# Side-chain substitutions in a minibinder against a CBM-cenC domain

A phenylalanine, next to a tryptophan in one of the target's loops, lies between two helices of the 63-residue minibinder examined here. The target is a CBM-cenC domain-containing protein from the PVC group, and its sequence may represent a single domain. Every structure and outcome below comes from computational prediction rather than from an assay.

Target sequence: MRIRLHWVMGVLMACMLPAAQAELLNASFEESSDEEDWFSDQAKHWGRWGNWINRETGWTPTHSGDCLIGYHHWRIEEKTTSGIYQDVEGTPAGSECTFSVYVYKDPGTNCEYVELRLEPKGGGNAIASQFYKMSDLPKGKWKLISVTGRNEAEGLRVLIIVKPHQEGKREGAIKFDDASLECSQ

Starting binder: DLFDEALAVVDRSKLTAKLKKKAVKKAEAARNNDDEEEAEFFYQYIINMVQNYDRKVERKAKQ

The predicted pose of the binder on its target:
């Protein structure tokens, strides 16, 4: 009589995924896009479109550091949106991500809205959007705003978008500082 | 005169020679703007950025 086969229980692989946080680069907007042009109005690692959504200092006390992103709405002549964005590597496929930033509204600012948006890495249809009207934002204070969404692919685009006042005089300014991204599976 | 102030701040700053040249060019471009309020906004922007640069240099030197 021969005993031939023992079922060896498969090795239990305790896969402890590292708590790797998706890392926004230059999240506090301190770095210039051009080291040889300190006056560059574009923050390093952030794409941009539109007008007067700029890396700046001195107008408003920052949430942290020395620089922030300022949108000087009173100077805007076009009806189209302006925004900044970053493609973030390392967000796990299928993870739920929350993109956050502090926003500061100058008194009397009459923008149509601020939008936080998540898109697929490289762009595409919005995965998630969160809109804030001026009435949602405290005047003269930093407020944390956020958007949450789940992306099926690795990587993610985060966006901060401002829609100017459509008809009539544009007033005020709106500022952003200290962005963050948190992802979990 | 805010233009003259911007040039003076740039001149006595800790900016590199290349950055000083860029700052002067930005101030001169702003002066050519027919909109005086917009020009003055840009002079103040330059002053703010130069003073921030100097503060960063001073902090680094103290470490």

The loop pair is target W38 and F39. Binder helix 2 flanks it, while helix 3 runs past it and also covers target W52, W59 and H72. Each candidate is made from the baseline, the best design so far, and compared with it. All substitutions are in the binder.

## Around target F39

V50T replaces a helix 3 valine that rests against target F39. The predicted effect is strongly positive, and this candidate becomes the baseline. T50 only grazes F39, while binder Y45 gains contact with that ring. Threonine keeps valine's branched shape but is more polar, which may let the ring settle toward Y45.

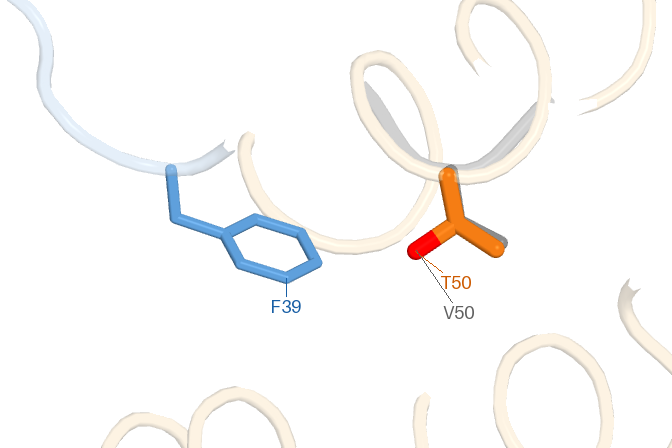
V50T beside target F39, with the old side chain in gray, the new one in orange and target residues in blue. Each close-up shows one of several predicted models, with close polar atoms joined by dashes; some don't hold up in repeat predictions, and the text doesn't count them.

I46L changes a helix 3 isoleucine that makes only marginal contact with target F39. The candidate scores far below the baseline. Leucine does pack against F39, but binder F42 loses its contact with target W52. Moving the side-chain branch may disturb the fit further along the helix.

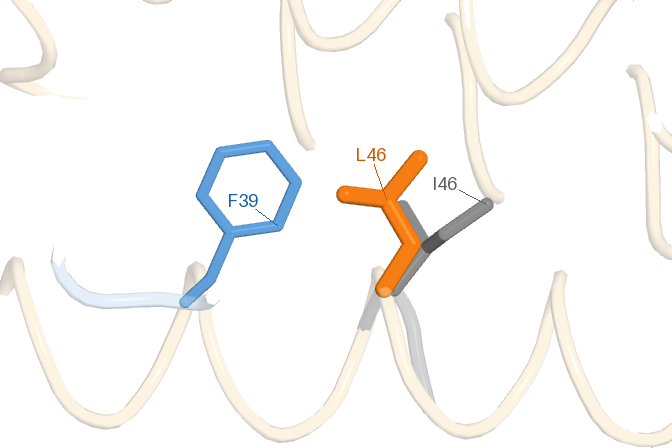
I46L shown with target F39.

Y45E+I46Q alters the same isoleucine and its neighbor Y45, which hydrogen-bonds to the backbone of target F39 and R55 and lies against F39, D41, E56 and W59. The pair is expected to reduce affinity greatly. E45 keeps the E56 contact and forms hydrogen bonds with target W59 and the T57 backbone. Binder Q46 and L19 meet F39, and binder N52 bonds to the target D66 backbone. These gains apparently cannot make up for the original side chains.

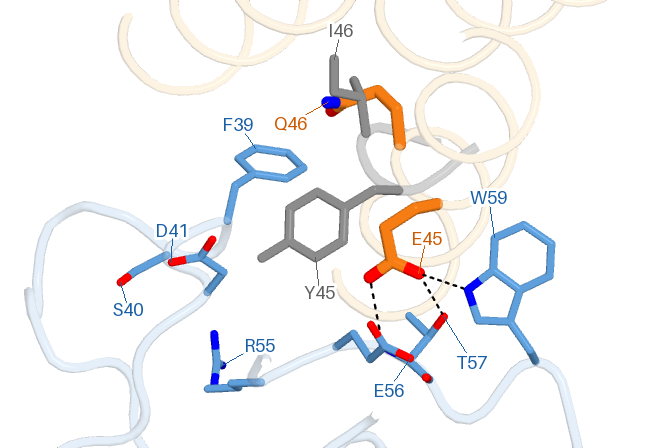
Y45E+I46Q among target F39, S40, D41, R55, E56, T57 and W59.

L15F+A23S changes a loop leucine and a helix 2 alanine, both in contact with target F39. Its predicted effect is strongly negative. Both new residues still meet F39, F15 also reaches target W38, and binder K22 gains a salt bridge to target D34. However, binder L19 loses W38 and binder Y45 loses target W59, so the added bulk may displace neighboring side chains.

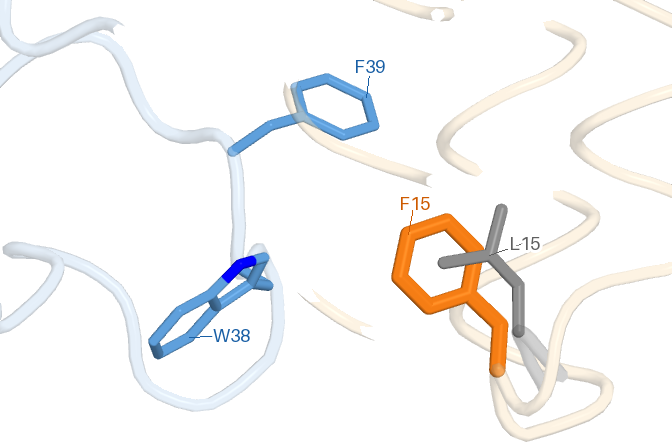
L15F next to target W38 and F39.

A23S alone adds a hydroxyl to the alanine facing target F39. It scores below the baseline. The contact persists, so the cost may come from placing a polar group against the ring. The larger loss in the preceding pair suggests that L15F adds a penalty, at least alongside S23.

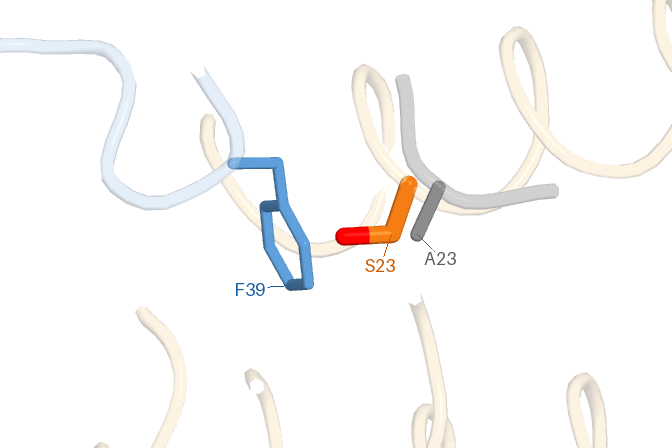
A23S with target F39.

## Helix 3 along target W52 to D66

F42P removes the helix 3 phenylalanine that leans on target W52. The predicted effect is negative. Proline makes no consistent contact with the target, and the salt bridge from binder D35 to target R75 disappears. Lost aromatic packing and proline's tendency to distort helices are both plausible causes.

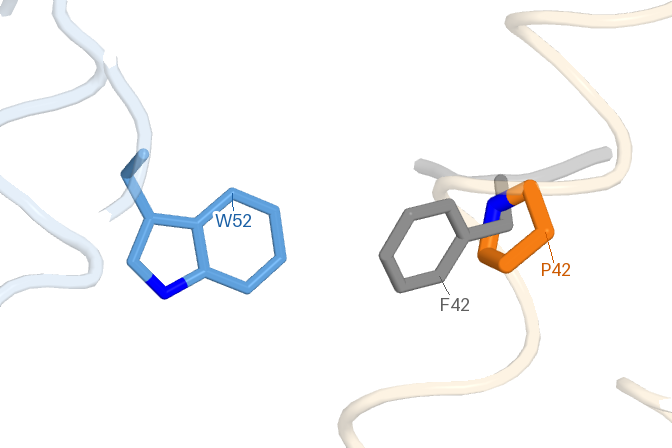
F42P near target W52.

Y45I+N48Y replaces the backbone-bonding tyrosine together with N48, a helix 3 residue that hydrogen-bonds to the target T57 backbone and sits against T57 and G58. This candidate scores far below the baseline. It has no reliably predicted binding position, so its contacts cannot be read. The loss of both hydrogen-bonding side chains may be responsible, but their effects are not separated.

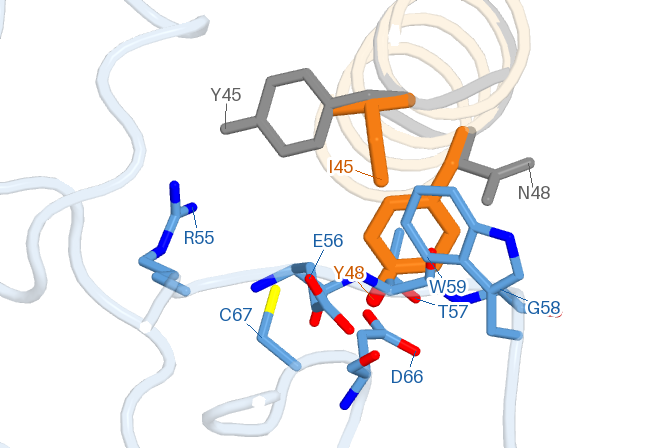
Y45I+N48Y laid onto the earlier design's pose, with target R55, E56, T57, G58, W59, D66 and C67.

Y45F+K56E removes the tyrosine's hydroxyl and reverses the charge of a helix 3 lysine that touches target W38 and pairs with target D66. A large reduction in affinity is expected. F45 still contacts target F39, D41 and E56 but cannot make the backbone hydrogen bonds. Binder E56 puts a negative charge near D66, and binder R59 loses its salt bridge there. Missing hydrogen bonds, charge repulsion or both could explain the result.

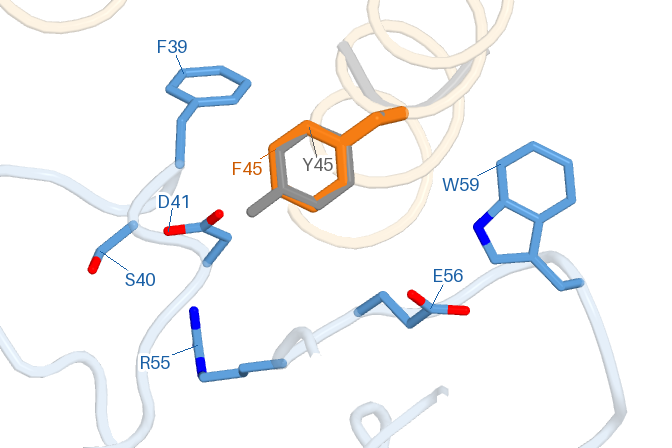
Y45F among target F39, S40, D41, R55, E56 and W59.

## The target loop from E36 to F39

K18Y replaces a helix 2 lysine that just brushes target E36. The predicted effect is neutral, and the baseline keeps K18. Tyrosine packs against E36, but this peripheral contact seems to add little.

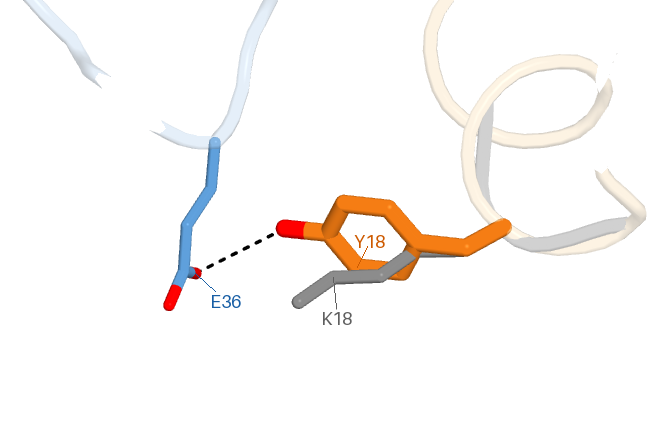
K18Y beside target E36, with the old binder laid onto the new pose.

I46F+T50F puts aromatic rings at two helix 3 positions that lightly touch target F39. The candidate scores far below the baseline, and its placement on the target is uncertain. Two large rings may overfill the space around F39, although neither can be blamed individually.

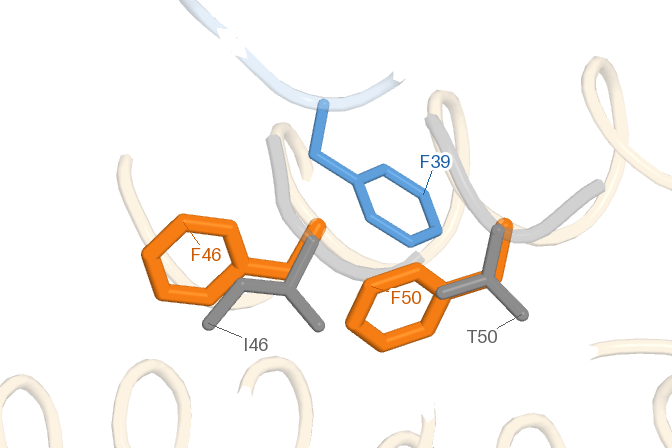
I46F+T50F with target F39.

M49N changes a helix 3 methionine that contacts target W38, F39, E56 and T57 and has a backbone hydrogen bond with W38. It is expected to reduce affinity sharply. Asparagine retains the hydrogen bond but packs only against F39. A short polar side chain probably cannot fill the space that methionine spans.

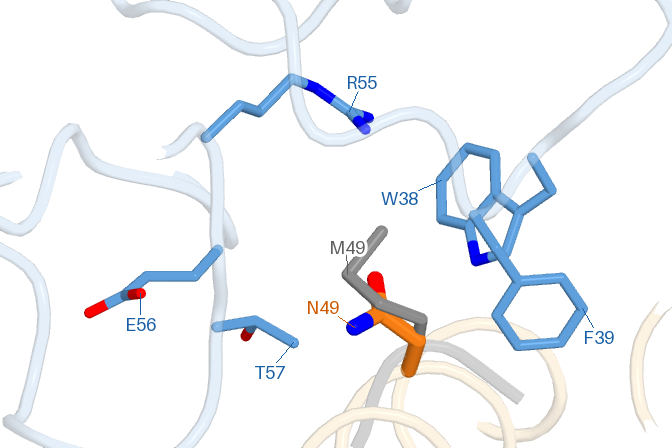
M49N among target W38, F39, R55, E56 and T57.

I46S places a small polar residue where isoleucine skims target F39. The predicted effect is strongly negative, and no dependable binding geometry emerges. Since leucine also scores poorly here, isoleucine's particular shape may support the binder's own packing, a role that its slight target contact would not reveal.

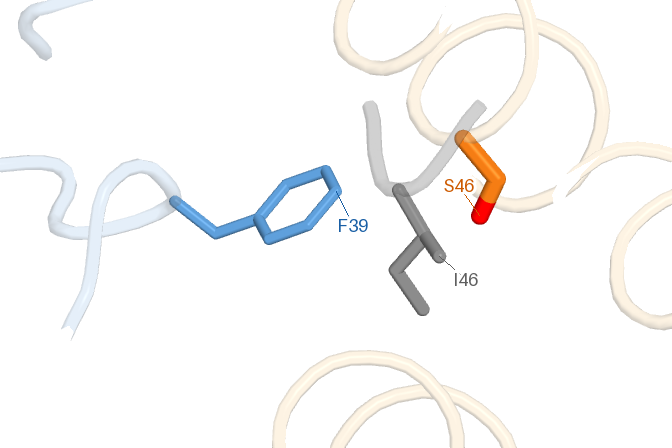
I46S alongside target F39.

## Target W38, W59 and their surroundings

D35E+Y53W lengthens a loop aspartate that forms a salt bridge with target R75 and enlarges a helix 3 ring resting on target W38. The pair is expected to enhance affinity and joins V50T in the baseline. E35 has no stable target contact, W53 stays against W38, and binder K56 gains packing with target D66. These contacts do not clearly explain the gain or assign it to either substitution.

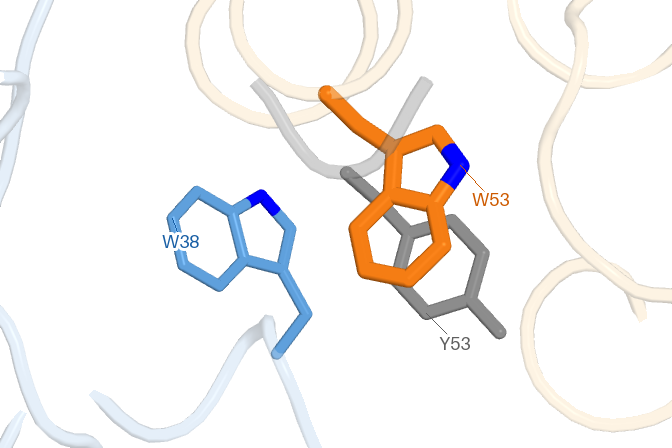
Y53W next to target W38.

F41A+Q44A shortens two helix 3 residues: F41, which contacts target W52, W59 and H72, and Q44, which lies against W59. It scores far below the baseline. The prediction no longer places the binder with confidence, probably because alanines leave this aromatic patch uncovered.

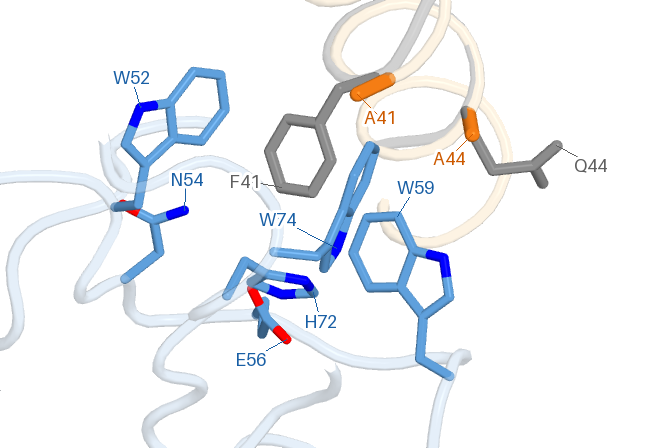
F41A+Q44A laid onto the earlier design's pose, with target W52, N54, E56, W59, H72 and W74.

N52A+W53Y trims a helix 3 asparagine that touches target T57 and D66 and hydrogen-bonds to D66, and returns the tryptophan facing target W38 to tyrosine. The predicted effect is positive, making this the baseline. A52 has only faint contact with W38, T57 and D66, and Y53 keeps the W38 contact. Binder M49 now reaches target C67, while binder K56 stops packing against D66. A smaller residue at 52 may let the helix seat better, though neither substitution is tested alone.

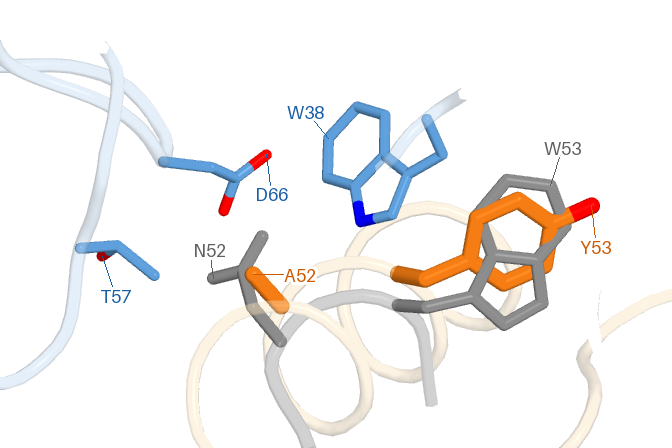
N52A+W53Y with target W38, T57 and D66.

## The whole interface

The best design is D35E+V50T+N52A relative to the starting binder, and it scores far above that start.

Final binder: DLFDEALAVVDRSKLTAKLKKKAVKKAEAARNNDEEEEAEFFYQYIINMTQAYDRKVERKAKQ

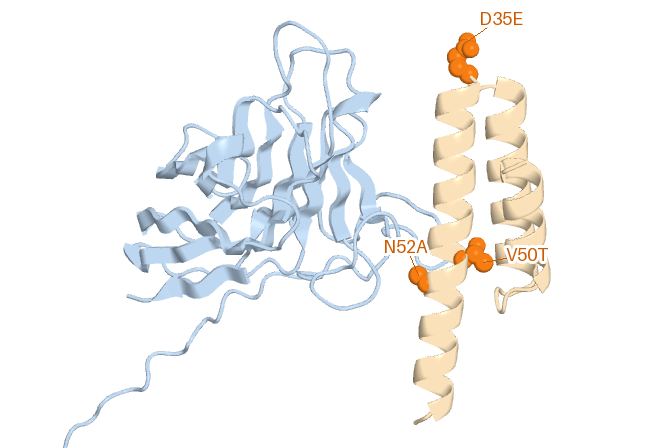
The final complex, with the target in pale blue, the binder in pale orange and side chains that differ from the start as orange spheres.

The predictions favor an interface carried by binder helix 3. They favor aromatic residues at 41 and 42 against the target patch around W52, a tyrosine at 45 that both packs and bonds to the target backbone, and a long nonpolar methionine at 49. Binder Q44, N48 and positive charge near target D66 also appear worth keeping, although the evidence for these, as for F41 and Y45, comes from paired substitutions.

Around target F39, the predictions prefer modest side chains: binder L15, A23, I46 and T50. The best design also pairs a small residue at 52 with an aromatic one at 53. The predictions disfavor extra bulk around F39, serine at 23, any tested replacement of I46, proline at 42, and trading the broad contacts of Y45 or M49 for shorter polar side chains.